Biochemist: What surface does this minibinder cover on its target, a DUF4878 domain-containing protein?

The target sequence: MRRKPTALALAVALAAAFAACGESDQEQAREVAQDYVEASNEGDFEAVCELYSQQFIEELGVGDCAAFVEENSSGAESELELVDVRAREDVATADIDIVSEGGGPIRVGLRMELNDADEWEIVSLQ

The starting binder: MEEVIQRIVAIMDRLGNLTEEQKQRAYDISKNALEKYPGDVEKTFLEIANKLQAVAKDSGFSAPLIIVAYWQIYMALKEAAQ

Modelled complex:
Amino acid sequence: MRRKPTALALAVALAAAFAACGESDQEQAREVAQDYVEASNEGDFEAVCELYSQQFIEELGVGDCAAFVEENSSGAESELELVDVRAREDVATADIDIVSEGGGPIRVGLRMELNDADEWEIVSLQ
Amino acid sequence: MEEVIQRIVAIMDRLGNLTEEQKQRAYDISKNALEKYPGDVEKTFLEIANKLQAVAKDSGFSAPLIIVAYWQIYMALKEAAQ
């Protein structure tokens, strides 16, 4: 459903289609970034690994992704906080704060891209 | 060689906001690995990743994000080898 309908002419409603394209991309990218942050904070590394580019994980050659992430865990883990997500066409950036004890937050960007299945995947730091 | 080392240090610094001492450790680790395994991207990467793990843990890193950093390091090494 959208824009400036009179009462609506439209229902704004419908517009959906083209406005939805922008909001849909932005909202989908935000959902993936939020899922990544939540899974990371919960230690659900199987879920974390599903959100990476599978091509890059295979090329990296680390074997079982979740096991590799777990092996790199430390006793004093940081928490992640999602700050903002900006999507444009098939690229998005998620701004994430890394929050640890004793230090101020460190802000990093995660670059995300739509794959051929129209799913957002994490492809690099920014 | 200096360019790829500086890229590796910058990638790690973005994750952990490294102190100058930690940057020097990352620099030395990267330089030594590149000199130890000239032209061997895979062995160079494994040496760097194994030793940078200690630097990342000391900085309060996020384990999921280290995977992304390691793959950027791997790609930087491949580019430098071409």
């Amino acid at each position: 459903m959208r824009r400036k309908p009179t009462a609506l002419a439209l229902a704004v409603a419908l517009a959906a289609a083209f406005a939805a394209c922008g909001e849909s991309d932005q909202e989908q990218a935000r959902e993936v970034a939020q899922d990544y942050v939540e899974a990371s904070n919960e230690g659900d590394f199987e879920a974390v690994c599903e959100l990476y580019s599978q091509q890059f994980i295979e090329e990296l050659g680390v074997g079982d992704c979740a096991a590799f992430v777990e092996e790199n865990s430390s006793g004093a883990e940081s928490e992640l906080e999602l700050v903002d997500v900006r999507a444009r066409e098939d690229v998005a950036t998620a701004d994430i704060d890394i929050v640890s004890e004793g230090g101020g937050p460190i802000r990093v960007g995660l670059r995300m891209e739509l794959n051929d299945a129209d799913e957002w995947e994490i492809v690099s730091l920014q | 060689m200096e360019e790829v080392i500086q890229r590796i240090v910058a990638i790690m610094d973005r994750l952990g906001n490294l102190t100058e001492e930690q940057k020097q450790r990352a620099y030395d680790i990267s330089k030594n690995a590149l000199e130890k395994y000239p032209g061997d991207v895979e062995k160079t990467f494994l040496e760097i990743a194994n030793k940078l793990q200690a630097v990342a843990k000391d900085s309060g890193f996020s384990a999921p994000l280290i995977i992304v950093a390691y793959w950027q390091i791997y790609m930087a090494l491949k580019e430098a080898a071409q």

Structural biologist: A largely hydrophobic patch where helices meet strands. Target Leu60 and Phe68 lie on the helical side, near acidic Glu59, with Ile98 and Leu125 on the strands. The binder covers it mainly with helix 4. Every structure and outcome here is a computational prediction, not a measurement.

Biochemist: Binder Tyr70, in helix 4, rests on target Phe68. Is binding gained or reduced with Y70R?

Structural biologist: Gained, by a large predicted margin. The binder shifts, and Arg70 lies against target Leu60, Val62 and Phe68 while hydrogen bonding to the backbone of Leu60 and Gly61. Arginine probably suits this spot because its stem packs while its tip reaches backbone carbonyls. This becomes the working design.

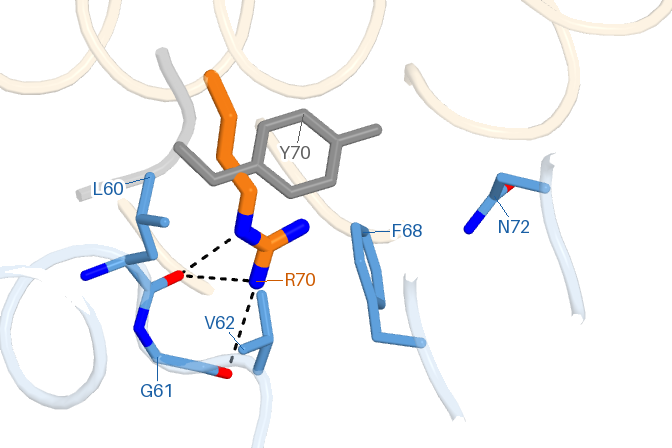
Y70R beside target Leu60, Gly61, Val62 and Phe68, with the old side chain gray, the new one orange and target residues blue. Throughout, dashed lines are the polar contacts of just the one model drawn; some don't hold up in repeat predictions, and the text doesn't count them.

Biochemist: A turn along, binder Tyr74 touches target Glu59. How would you categorise Y74H?

Structural biologist: As affinity-enhancing in the prediction. His74 still touches target Glu59 and adds a hydrogen bond to its backbone, which may explain the gain. Binder Lys78 also forms a salt bridge with that glutamate, and binder Arg14 bonds to the backbone of target Arg107. The working design takes His74.

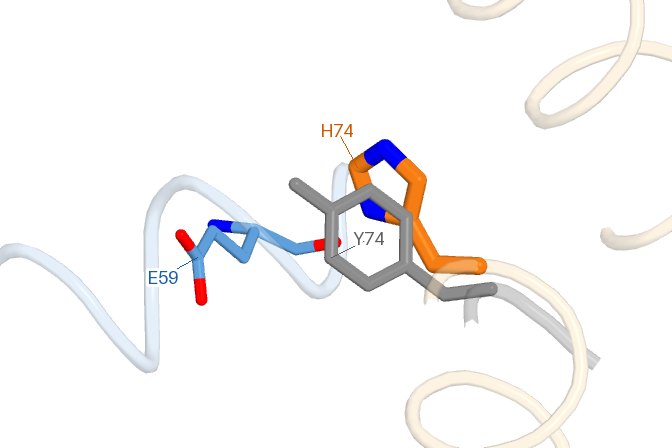
Y74H beside target Glu59.

Biochemist: Binder Ile67, in helix 4, sits among target Phe56, Leu60, Phe68 and Leu125. What is the impact of I67V?

Structural biologist: Computed binding strength is essentially unaffected. Valine loses target Phe68 but keeps the others, so the extra methyl group seems dispensable. Ile67 stays.

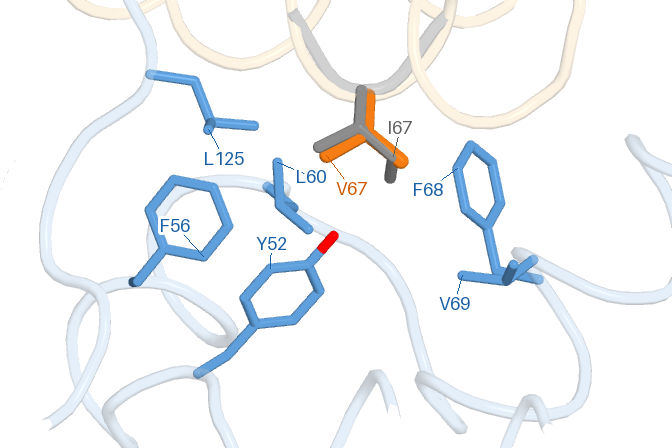
I67V among target Phe56, Leu60, Phe68 and Leu125.

Biochemist: Binder Arg70 bonds to the backbone of target Leu60 and Gly61. Is the R70Y variant a poorer binder than the working design?

Structural biologist: Yes, it is predicted to be far poorer. The pose moves, and tyrosine retains only target Phe68. That supports the importance of the backbone bonds, and Arg70 stays.

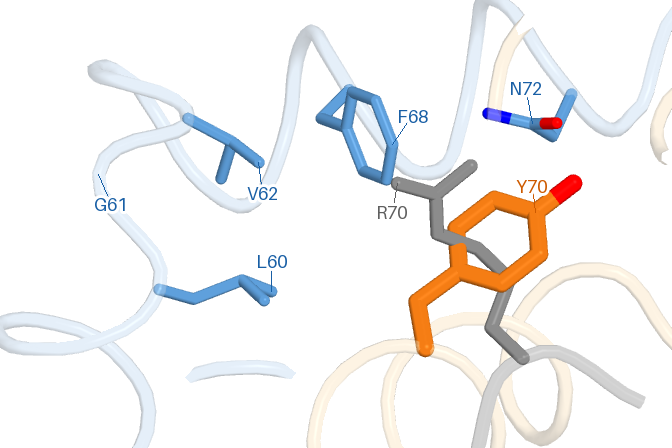
R70Y beside target Leu60, Gly61, Val62 and Phe68.

Biochemist: In helix 1, binder Arg14 bonds to the backbone of target Arg107. Is R14L an upgrade or a downgrade?

Structural biologist: Neither; it is modelled as a sideways move. Leucine gives up the bond and only grazes target Ile106, suggesting that the bond contributes little. The mutation is not kept.

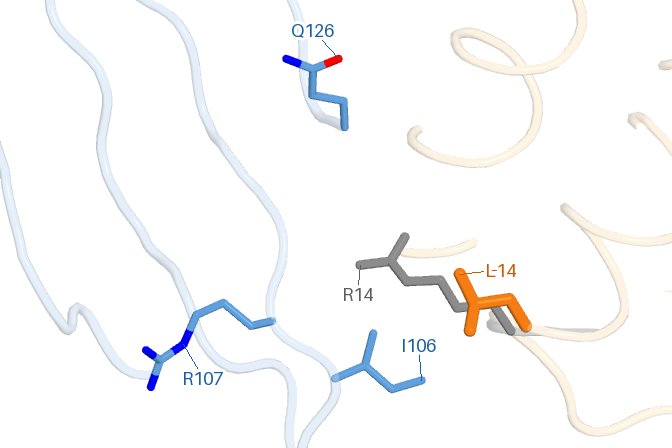
R14L near target Ile106, Arg107 and Gln126.

Biochemist: Binder Ser59, in helix 3, has no stable contact. In helix 4, Trp71 touches target Phe56, Glu59, Ser124 and Leu125, and binder His74 bonds to that glutamate's backbone. Is binding gained or reduced with S59A, W71Y and H74R together?

Structural biologist: Neither; predicted binding is about unchanged. Ala59 remains unengaged, Tyr71 loses target Leu125, and binder Arg74 preserves the backbone bond. The helix 4 replacements may do similar jobs, though opposing effects could cancel. None is carried forward.

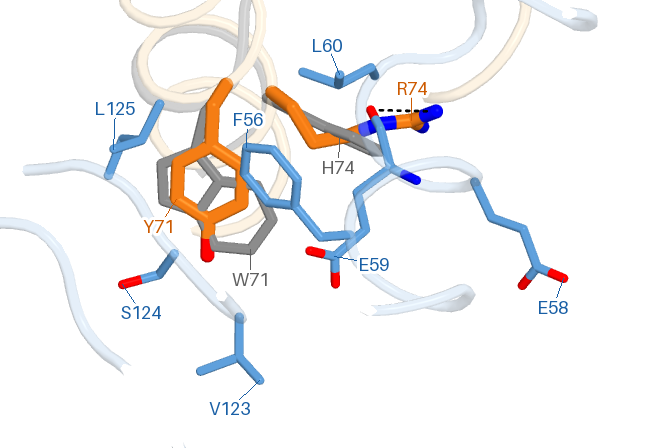
W71Y and H74R near target Phe56, Glu59, Ser124 and Leu125.

Biochemist: Binder Ala63, at the start of helix 4, touches target Asn72 and Ser73. Which category does A63Q fall into?

Structural biologist: Affinity-neutral, as computed. Glutamine touches target Val69 and Asn72, apparently an even trade. Ala63 stays.

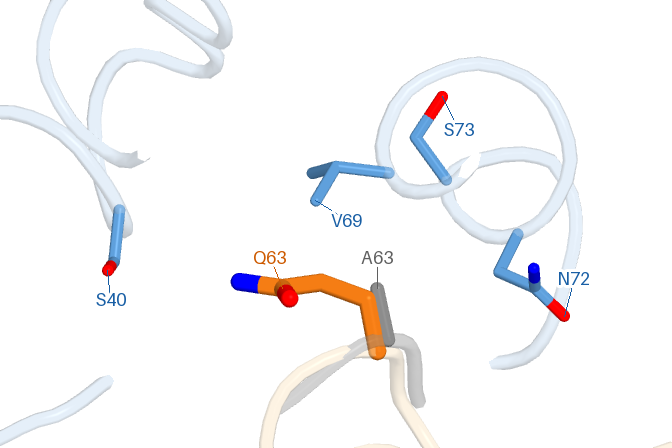
A63Q beside target Val69, Asn72 and Ser73.

Biochemist: Back at binder Arg14 and its bond to target Arg107, what does R14M do to binding strength?

Structural biologist: No real change is expected. Like leucine, methionine merely brushes target Ile106, and again the lost bond seems expendable. The working design is unchanged.

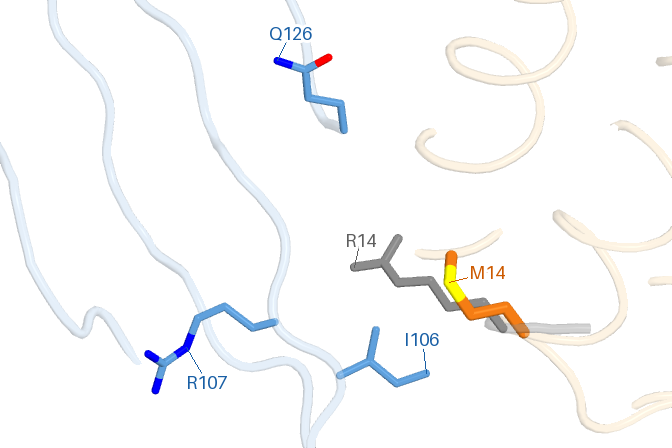
R14M near target Ile106, Arg107 and Gln126.

Biochemist: R14A, F61L and I67M change that same arginine, the binder's loop residue Phe61, which skims target Ala76, and binder Ile67 in its hydrophobic pocket. Is this variant a poorer binder?

Structural biologist: Yes, poorer in the prediction, so it is set aside. Ala14 hardly reaches target Ile106, and Leu61 still skims target Ala76. Met67 gains target Tyr52 but loses Phe56 and Leu125. A longer, unbranched side chain may fit there less well, but the three effects cannot be separated.

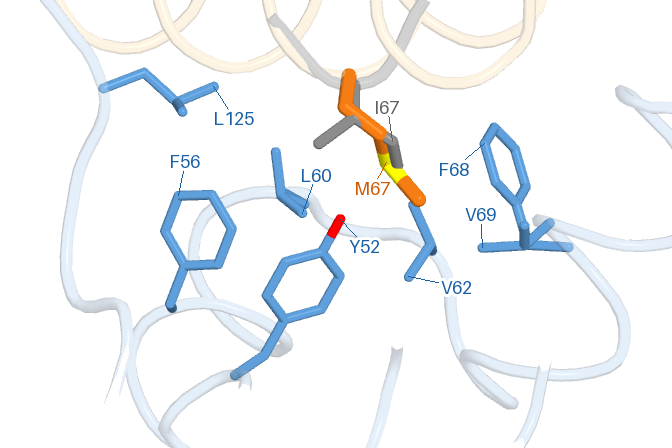
I67M among target Tyr52, Phe56, Leu60, Phe68 and Leu125.

Biochemist: Binder Lys57, in helix 3, grazes target Glu71 and Asn72. In helix 4, Leu65 lies on target Ile98 and Ile106, and binder Lys78 pairs with target Glu59. Is combining K57Y, L65R and K78Q an upgrade or a downgrade?

Structural biologist: A large predicted downgrade, and it is not kept. The binder cannot be placed reliably, so its new contacts are unknown. A charge at position 65 facing hydrophobic strands is a plausible cause, but the other mutations may contribute.

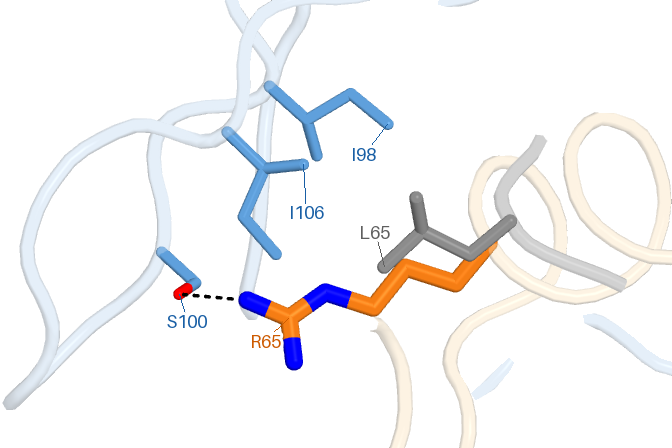
L65R near target Ile98, Ser100 and Ile106.

Biochemist: Binder Val68, in helix 4, touches target Val108 and Leu125. Does V68I gain or lose binding?

Structural biologist: Neither, by the computation. Isoleucine meets the same partners, so its extra bulk apparently adds little. Val68 stays.

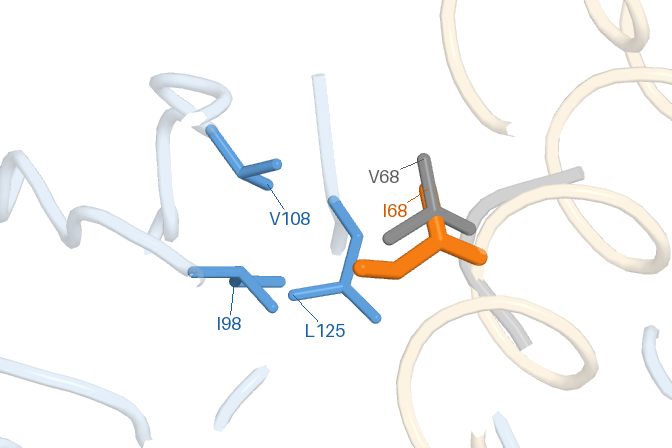
V68I beside target Val108 and Leu125.

Biochemist: Gly60, in the binder loop before helix 4, just reaches target Ala76. How do you classify G60T?

Structural biologist: As affinity-neutral in the model. Threonine's contact is equally faint, probably too peripheral to matter. Gly60 stays.

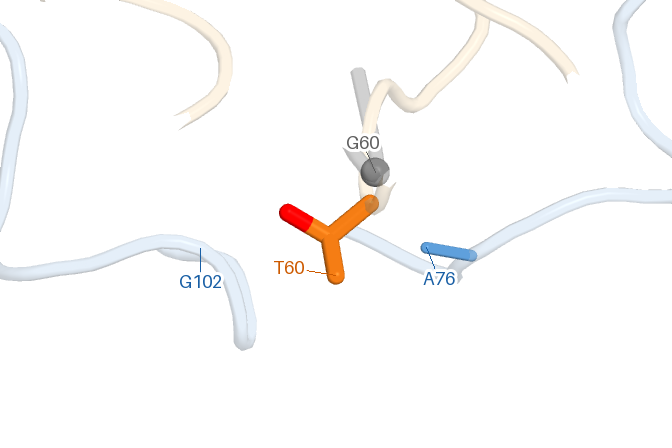
G60T near target Ala76 and Gly102.

Biochemist: Binder Ala63 touches target Asn72 and Ser73, binder Ile67 occupies the pocket by target Phe56, and binder Val68 meets target Val108 and Leu125. What is the impact of A63F, I67Y and V68L?

Structural biologist: Predicted binding strength decreases. Phe63 now meets target Phe45, Val48 and Val69. Tyr67 bonds to the backbone of target Cys65 and gains neighbours such as Tyr52, but leaves Phe56 and Leu125. Binder Leu68 keeps valine's partners. The combined bulk may seat the helix less well despite the new contacts. None is adopted.

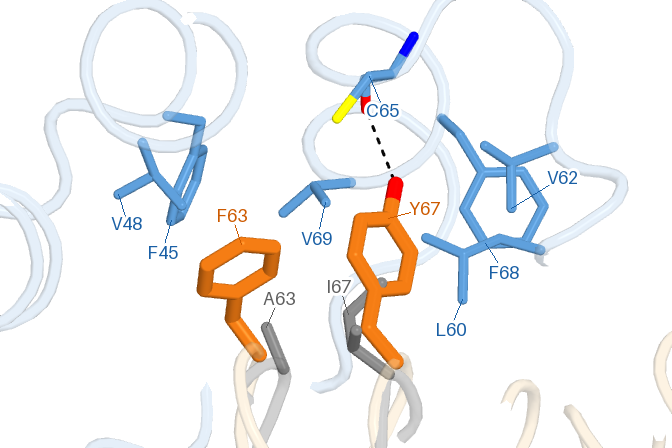
I67Y and A63F among target Phe45, Val48, Cys65, Phe68 and Val69.

Biochemist: Binder Phe61 skims target Ala76, binder Ile67 sits in its pocket, and Met75, further along helix 4, brushes target Glu59. Do F61L, I67V and M75F make a poorer binder?

Structural biologist: No, an equivalent one, as modelled. Leu61 remains marginal, Val67 again loses target Phe68, and binder Phe75 finds no lasting partner. The salt bridge from binder Lys78 also goes, suggesting it is not essential. The working design stands.

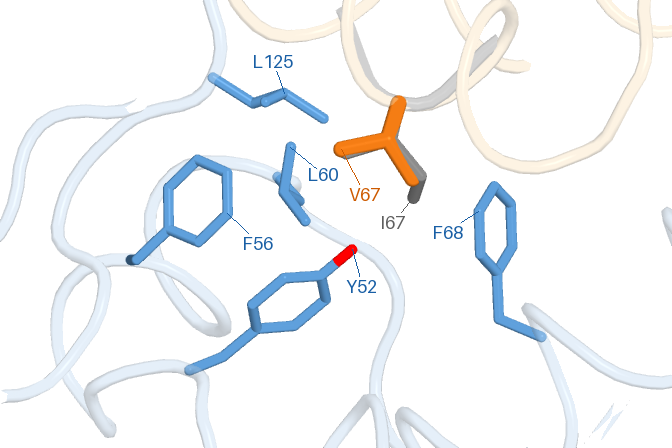
I67V among target Tyr52, Phe56, Leu60, Phe68 and Leu125.

Biochemist: Binder Arg14 bonds to target Arg107, Leu46 in binder helix 3 touches target Gly61, and Ser62 in the binder loop hydrogen bonds to target Ser78. Are R14I, L46E and S62Y together an upgrade or a downgrade?

Structural biologist: A large computed downgrade. The binder repositions, with Ile14 on target Val108 and binder Glu46 disengaged. Tyr62 loses the hydrogen bond and presses on target Ser40, Ser78, Leu80 and Ile98. Since position 14 tolerates other hydrophobic residues, the tyrosine and glutamate are likelier causes, though neither is isolated. The variant is dropped.

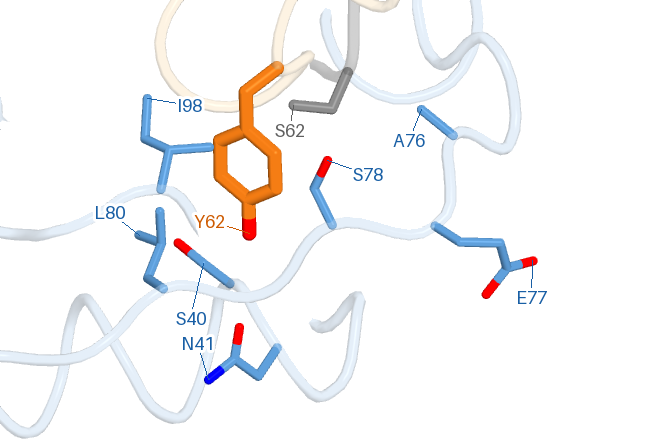
S62Y among target Ser40, Ser78, Leu80 and Ile98.

Biochemist: Take binder Phe61 near target Ala76, binder Ile67 in its pocket, and binder Val68 on target Val108 and Leu125. Is binding gained or reduced with F61M, I67V and V68A?

Structural biologist: Gained, in the prediction. Met61 remains marginal, Ala68 keeps only target Leu125, and binder Val67 reaches target Tyr52 as well as Phe56, Leu60, Phe68 and Leu125. Binder Gln53 and Lys57 add hydrogen bonds to target Glu71. Smaller side chains may let helix 4 settle better, but I67V alone is neutral, so the credit belongs to the combination. All three enter the working design.

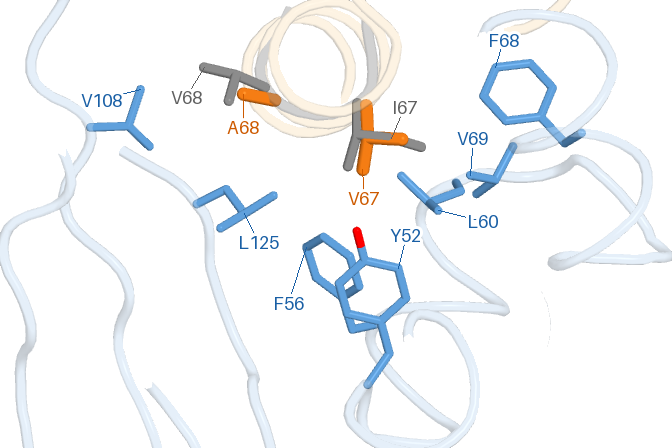
I67V and V68A among target Tyr52, Phe56, Phe68, Val108 and Leu125.

Biochemist: Binder Leu15, in helix 1, lightly touches target Ile106 and Val108. How would you categorise L15M?

Structural biologist: It is expected to be affinity-neutral. Methionine only grazes target Ile106, probably too little contact to matter. Leu15 stays.

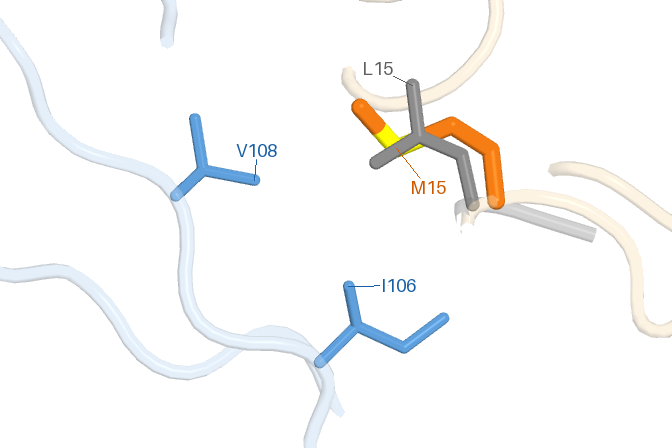
L15M near target Ile106 and Val108.

Biochemist: Which design ranks best overall?

Structural biologist: The one carrying F61M, I67V, V68A, Y70R and Y74H. It is predicted to bind far better than the start, with a confidently modelled interface.

Its sequence: MEEVIQRIVAIMDRLGNLTEEQKQRAYDISKNALEKYPGDVEKTFLEIANKLQAVAKDSGMSAPLIVAARWQIHMALKEAAQ

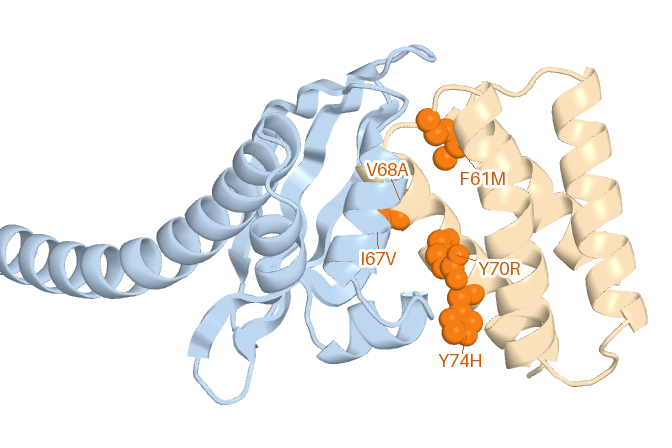
The final complex, with the target pale blue, the binder pale orange and side chains that differ from the start as orange spheres.

Biochemist: So what does this target want from a binder?

Structural biologist: The predictions favor an interface carried by helix 4. The clearest preference is arginine at binder position 70, bonding to the backbone of target Leu60 and Gly61. Position 74 favors a donor such as histidine for the backbone of target Glu59.

Between the target's helices and strands, they favor compact hydrophobic residues, with binder Val67 and Ala68 doing best in company with Met61. The best design also keeps binder Pro64 and Leu65 on the strands, an aromatic at 71 against target Phe56, and hydrogen bonds from binder Gln53, Lys57 and Ser62. Binder positions 14, 15 and 60 tolerate the single mutations tried.

The predictions argue against tyrosine at 70. Less certainly, because the evidence comes from combined mutations, they disfavor large side chains at 62 and 67 and charges at 46 and 65.